User: What surface does this small helical binder cover on its target, a DUF5329 domain-containing protein from Variovorax?
Target: MASFRFLRAALLTLLLGASAVLAQATPSDAEDKLIDTLIQRVSKMSAMVFLRNGNEYNAADAAKHMQAKYDYFKKELATAEDFIERCASRSEMTGQAYKVKLNNGAVRDANEFLNSELRALRQQGKKSSG
Starting binder: SEEEEKEEEERRIKQELDNVLDQLLMNNPDGGSFEEKLKILKELAKDPEAFEKFKEKHPEYFKQ

The two are predicted to dock like this:
């Protein structure tokens, strides 16, 4: 009787990376710190332009926007990946993906870019801790 | 066609109202249910005349 509750839990954990996997999960102190570091990193990316619904935003405004959404949705999030998906990926009104224009002019999905940054932060944490 | 023009106009209004939603989140995070705000703004996007009246009544949401 490997029931569907194991499949649902595995799917949610796989997609969100969460350990506790409940809708009311609040990030651990470690995940909260990672999210804060990611937002701070964005705030310092002064050469990059963030694109939402055809409008351009500088790094400081993008970071403020991310912080506001994090504060609002925090109790529904478990991981930094959850934060990126819920708070930094798409417009609530239109469903359009947020974009970022990099220093070299390349335009990427904000979701893709931020997950790449998060992956680098997680790898750095492993080496620094060692 | 007329329906395509209405859909394009609604899309443009939705883009502006997404900025209003952002302003509401940043300046008034507990000023009511997020889902209620979203529902009201989506209904407003369907009525260009109502949207223009809203814009006149609430210029503070449309500052740069």
């Amino acid at each position: 009787m490997a029931s569907f509750r194991f499949l649902r839990a595995a799917l949610l954990t796989l997609l969100l990376g969460a350990s506790a996997v409940l809708a009311q999960a609040t990030p651990s102190d470690a995940e909260d710190k990672l999210i804060d570091t990611l937002i701070q990193r964005v705030s310092k990316m002064s050469a990059m332009v963030f694109l939402r619904n055809g409008n351009e935003y500088n790094a400081a405004d993008a970071a403020k926007h991310m912080q506001a959404k994090y504060d609002y949705f925090k109790k529904e999030l478990a991981t930094a990946e959850d934060f990126i998906e819920r708070c930094a990926s798409r417009s609530e009104m239109t469903g359009q993906a947020y974009k970022v224009k990099l220093n070299n002019g390349a335009v990427r999905d904000a979701n893709e870019f931020l997950n790449s940054e998060l992956r680098a932060l997680r790898q750095q944490g492993k080496k620094s801790s060692g | 066609s007329e329906e395509e023009e209405k859909e394009e106009e609604e899309r443009r209004i939705k883009q502006e109202l997404d900025n209003v939603l952002d302003q509401l989140l940043m300046n008034n995070p507990d000023g009511g249910s997020f889902e209620e705000k979203l529902k009201i703004l989506k209904e407003l996007a369907k009525d260009p005349e109502a949207f223009e009246k809203f814009k006149e009544k609430h210029p503070e949401y449309f500052k740069q």

Advisor: It covers a helical face bearing target H65, A68, K69, Y72 and F73, and neighbouring loops bearing N53 and S91 through T94. All structures and binding effects here are computed predictions, not measurements.

User: Each step edits the incumbent, the best binder so far. Rate K14->Y/Q15->N/L41->A as positive, negative or null for predicted affinity.

Advisor: Strongly negative, most likely. Binder K14 in helix 1 and L41 in helix 2 originally pack against target M93, and Q15 against target N53. The variant has no reliable pose. Disturbing the methionine's surroundings may be responsible, but no edit is isolated.

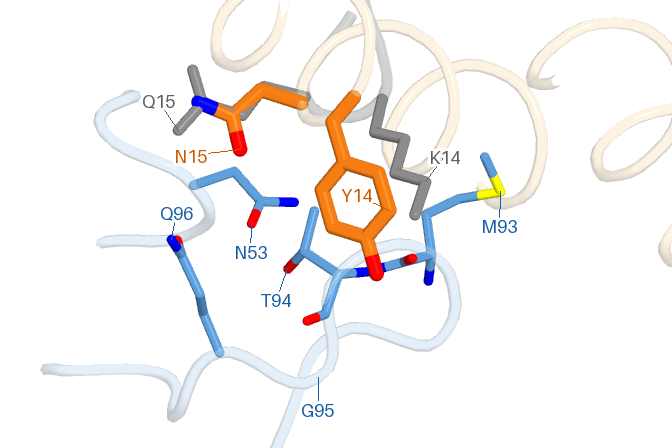
Q15->N and K14->Y overlaid on the incumbent's pose near target N53 and M93, with old side chains gray, new ones orange and target residues blue. Each close-up shows one of several predicted models, with close polar atoms joined by dashes; the text counts only contacts that most of the models share.

User: What's the likely effect of Q15->M/F34->Y/L38->V?

Advisor: Likely no real change. M15 still meets target N53, and Y34 keeps the packing on target Y72, F73 and E92, though the backbone hydrogen bond to Y72 goes. V38 only grazes target E92 and M93, while binder K42 gains a hydrogen bond to E92's backbone, perhaps compensating.

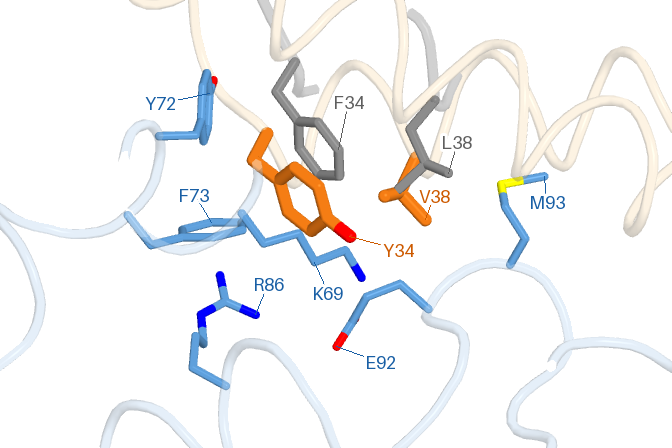
F34->Y and L38->V beside target Y72, F73, E92 and M93.

User: With L21->F/L25->Y/L41->V, is the binder predicted to become less sticky?

Advisor: Yes, much less. Binder L21 starts out brushing target E92 and M93, and L25 brushing target A68, K69 and Y72. No credible pose remains. The rings may crowd helix 1's binding face, or valine may support target M93 poorly.

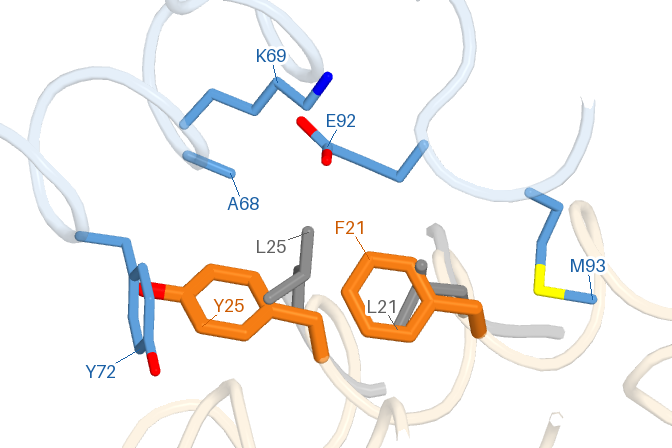
L25->Y and L21->F overlaid on the incumbent's pose near target Y72 and M93.

User: Does N19->E make this a weaker binder?

Advisor: No, predicted binding is about unchanged. Binder N19 hydrogen-bonds to Y57 on a target strand, whereas glutamate hardly reaches it, so that bond seems dispensable.

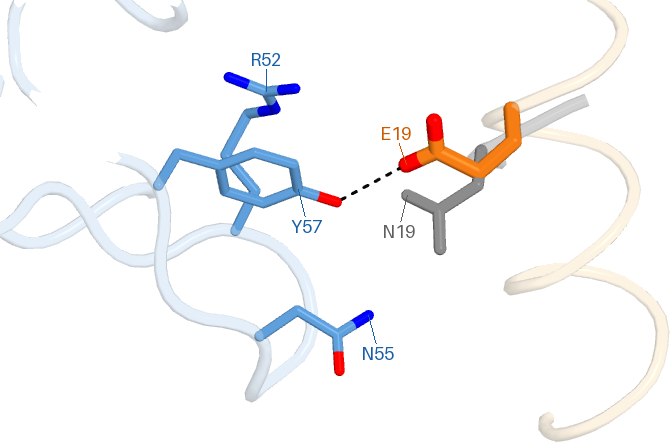
N19->E near target R52, N55 and Y57.

User: Report the expected outcome of D18->F relative to the incumbent.

Advisor: Likely severely impaired. Binder D18 hydrogen-bonds to target N53, S91 and the backbone of M93. With phenylalanine, the complex has no dependable pose. A bulky ring presumably cannot fit among those polar groups.

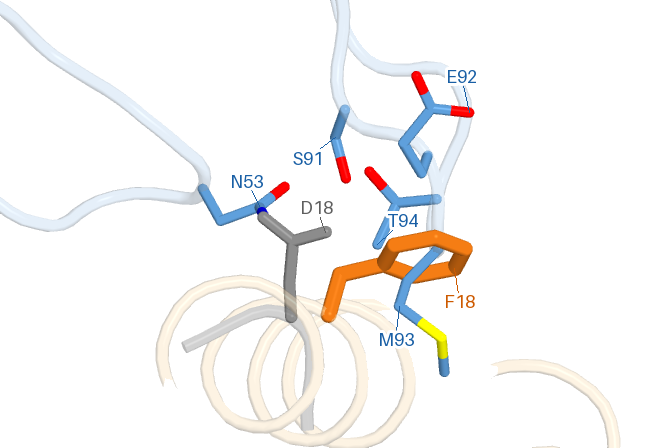
D18->F overlaid on the incumbent's pose among target N53, S91 and M93.

User: Is predicted binding worse or better with K14->R/L25->V/L38->G?

Advisor: Far worse, and the placement becomes uncertain. Glycine removes the side chain resting on target E92 and M93 and may loosen helix 2, though the other edits could also contribute.

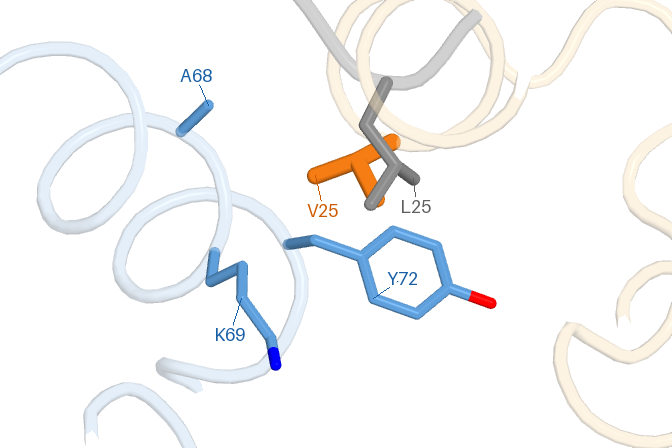
L25->V near target A68, K69 and Y72.

User: How would you rate Q15->A/D18->G/L25->A for affinity?

Advisor: Null, most likely. A15 and G18 only skim the target loops, and binder D22 loses its salt bridge to target R52, while A25 settles against target H65. Since D18's hydrogen bonds can go in this combination, phenylalanine's problem may be mainly bulk.

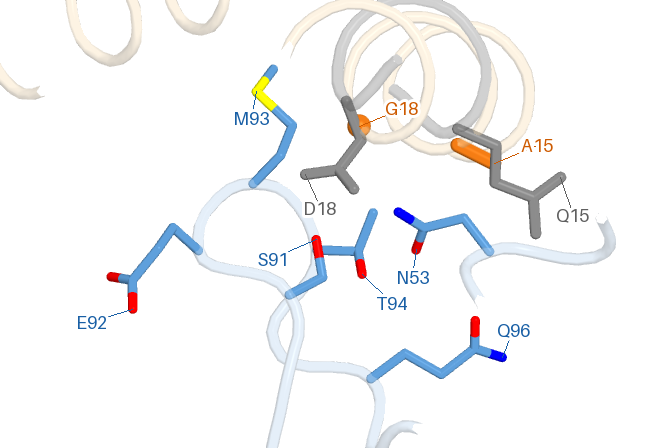
D18->G and Q15->A near target N53, S91 and M93.

User: What's the likely effect of S33->N?

Advisor: Likely little change in binding. Serine in this binder loop just brushes target Y72, and asparagine makes no lasting contact, so little seems at stake.

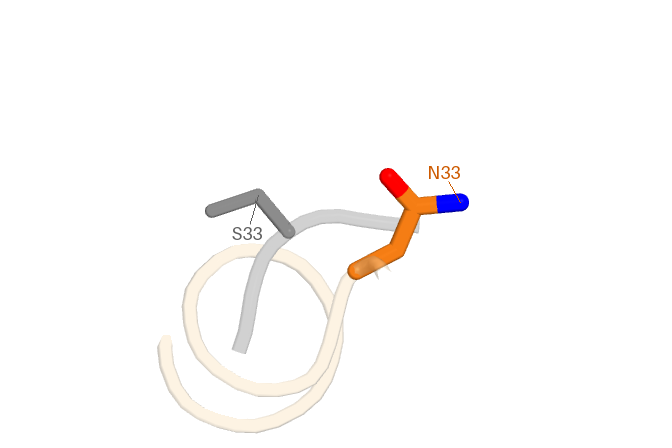
S33->N, with no target residue close enough to draw.

User: Would L25->V/F34->K make the binder less sticky?

Advisor: Yes, less sticky in the prediction, with no trustworthy pose. Lysine puts a charge where binder F34 lies against target Y72 and F73, plausibly a poor match. However, V25 appears in an earlier losing variant and may share the blame.

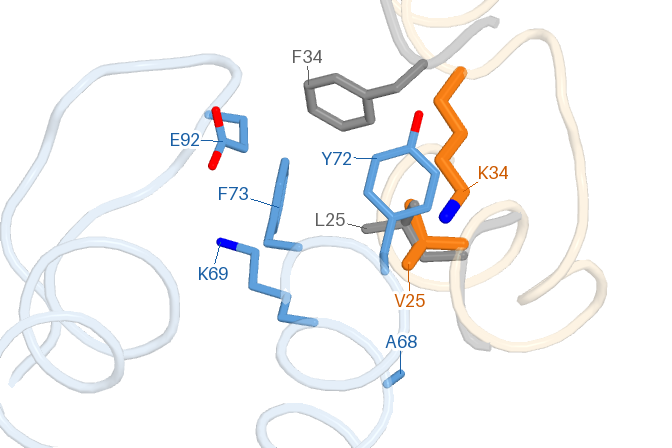
F34->K and L25->V overlaid on the incumbent's pose near target Y72 and F73.

User: Does Q15->K/F34->M weaken binding?

Advisor: No, it is expected to stay about level. K15 still lies against target N53. M34 keeps target Y72 but gives up F73 and E92, and binder L38 slips off target M93. A nonpolar side chain at 34 may suffice without a ring.

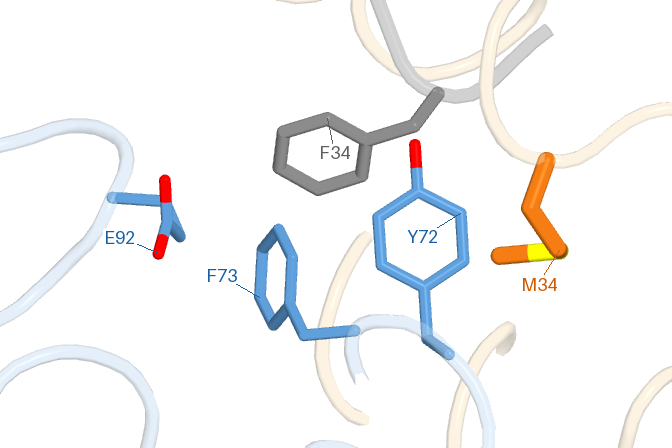
F34->M beside target Y72, F73 and E92.

User: Report the expected outcome of L25->I/L38->K.

Advisor: Likely improved, and this becomes the incumbent. I25 packs against target Y72, which leucine only grazes. K38 gives up target M93 but stays against E92 and adds a salt bridge to it, while binder L21 closes onto M93. Charge pairing and snugger packing could both help.

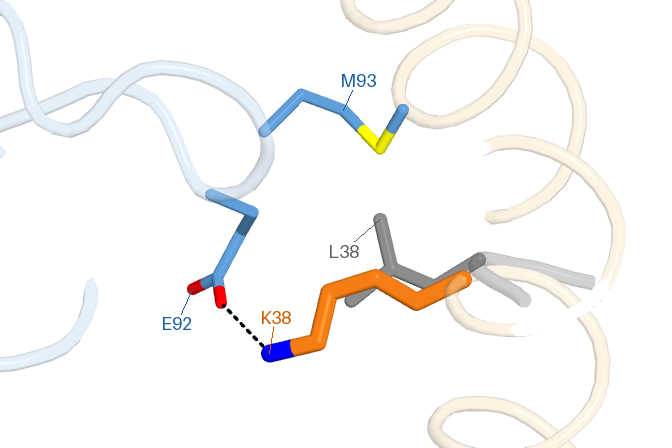
L38->K beside target E92 and M93.

User: Is modelled binding worse or better with K14->F/Q15->A/D18->Q?

Advisor: Much worse. In the incumbent, binder K14 rests on target M93, Q15 hydrogen-bonds to target Q96, and D18 bonds to target N53, S91 and the loop backbone. The variant has no convincing pose. A15 is tolerated in an earlier combination, so suspicion falls on the larger residues at 14 and 18.

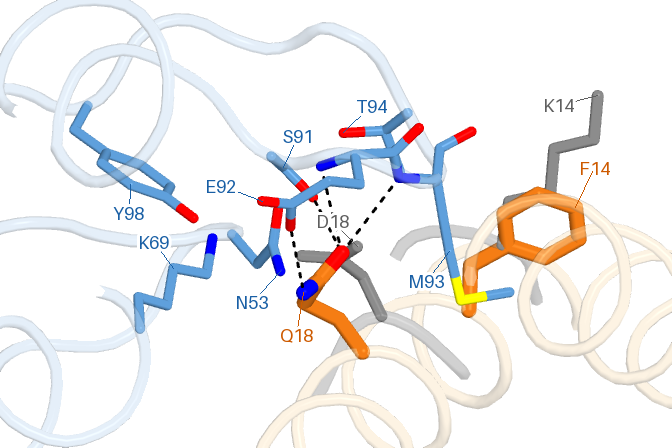
D18->Q and K14->F near target N53, S91 and M93.

User: Rate D22->L for affinity.

Advisor: Positive, most likely, so it carries forward. Leucine gives up aspartate's salt bridge to target R52 and hydrogen bond to target H65, but still packs on H65. Binder Q15 now rests on target N53, and P29 on target Y72. Nonpolar cover for the histidine ring appears worth more than the polar bonds.

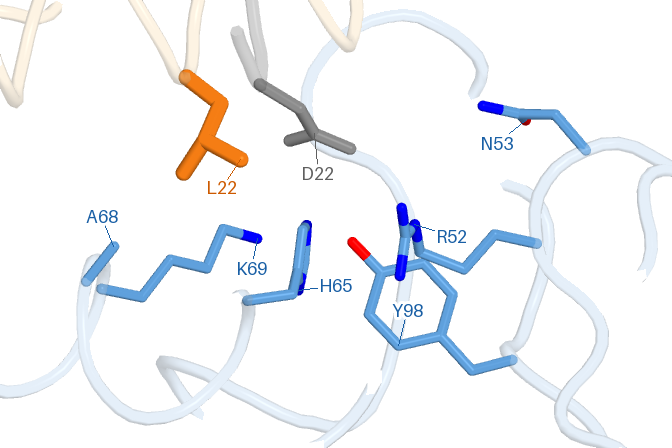
D22->L near target R52, H65 and A68.

User: What's the likely effect of K14->L/D30->I?

Advisor: Likely a loss in binding. L14 only grazes target M93 and T94, suggesting that lysine's long chain fits better. Binder loop position 30 has no stable contact either way, but binder P29 leaves target Y72, and D18 loses its bond to target E92's backbone. Either edit could be responsible.

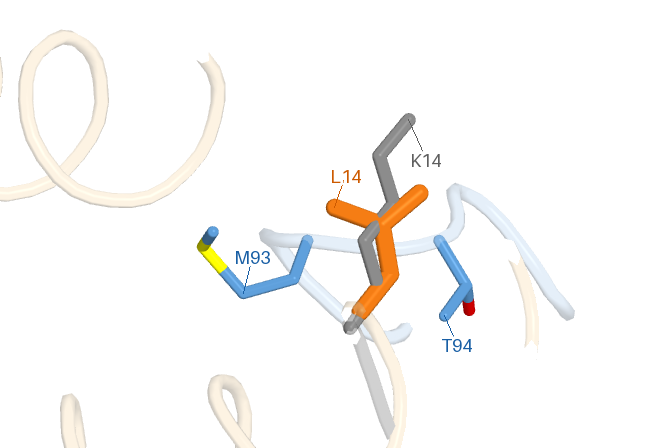
K14->L beside target M93 and T94.

User: With L22->V, does the binder become less sticky?

Advisor: Yes, it is predicted to. Valine still packs on target H65, and binder N19 regains its bond to target Y57, so the contacts don't explain the loss. Valine's shorter reach or lower helix propensity might.

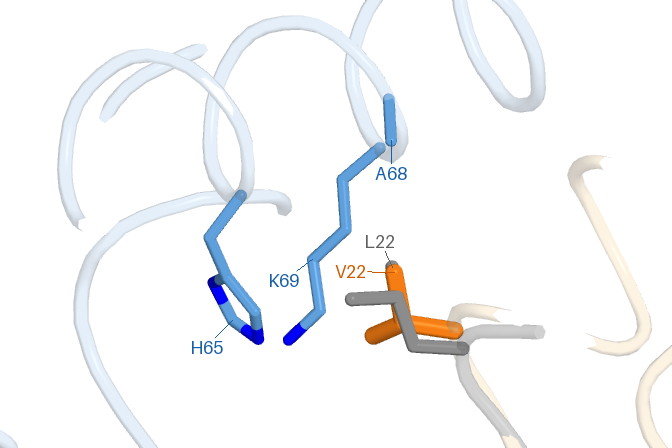
L22->V near target H65, A68 and K69.

User: Does R11->L/Q15->K/K39->R make it a weaker binder?

Advisor: No, a stronger one by prediction, and it takes over as incumbent. L11 packs on target T94, where arginine has no lasting contact. K15 stays against target N53, and position 39 remains off the interface. The added nonpolar contact is a plausible cause, though it is not isolated.

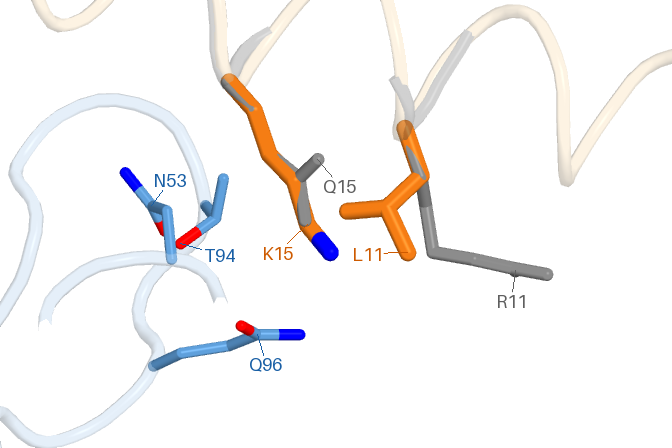
Q15->K and R11->L near target N53, T94 and Q96, with the old binder overlaid on the new pose.

User: Report the expected outcome of E8->A.

Advisor: Likely comparable, so the incumbent stays. Neither side chain at this early helix 1 position makes steady contact with the target.

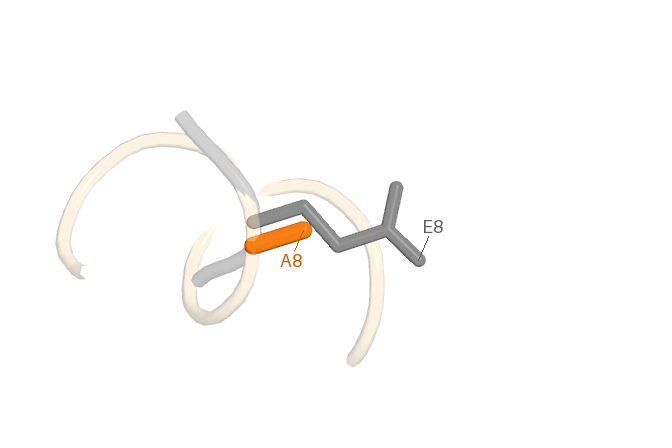
E8->A, with no target residue close enough to draw.

User: Which design is best overall, and what does this target want?

Advisor: The best carries R11->L/Q15->K/D22->L/L25->I/L38->K/K39->R. It is predicted to bind far better than the start, with a confidently modelled interface.
Final binder: SEEEEKEEEELRIKKELDNVLLQLIMNNPDGGSFEEKKRILKELAKDPEAFEKFKEKHPEYFKQ

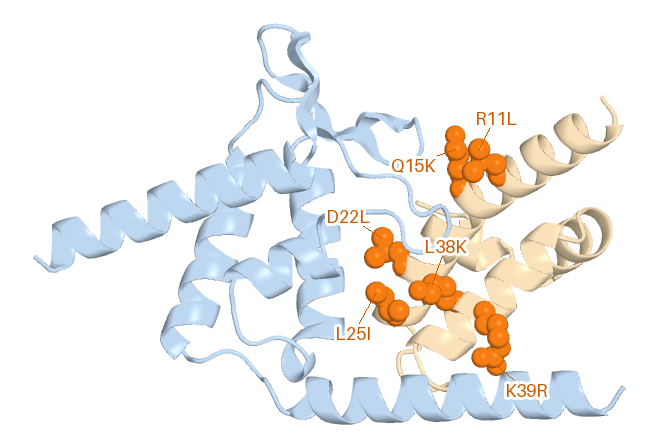
The final complex, with the target pale blue, the binder pale orange and side chains that differ from the start as orange spheres.

The predictions favor surrounding target M93 with binder leucines 17, 21 and 41 and the long chains of K14 and K42. Beside them, they favor D18 bonding to target N53, S91 and the M93 backbone, lysine at 38 pairing with target E92, and leucine at 11 on target T94. Along the target's helix, they favor binder L22 on H65, I25 and P29 on Y72, M26 on A68, and an aromatic or methionine at 34.

Binder positions 8, 15, 19 and 33 look permissive. The predictions argue against bulk at 18 and valine at 22. Less certainly, because those edits come in groups, they also disfavor replacing K14, shrinking L41, rings at 21 or 25, valine at 25, lysine at 34 and glycine at 38.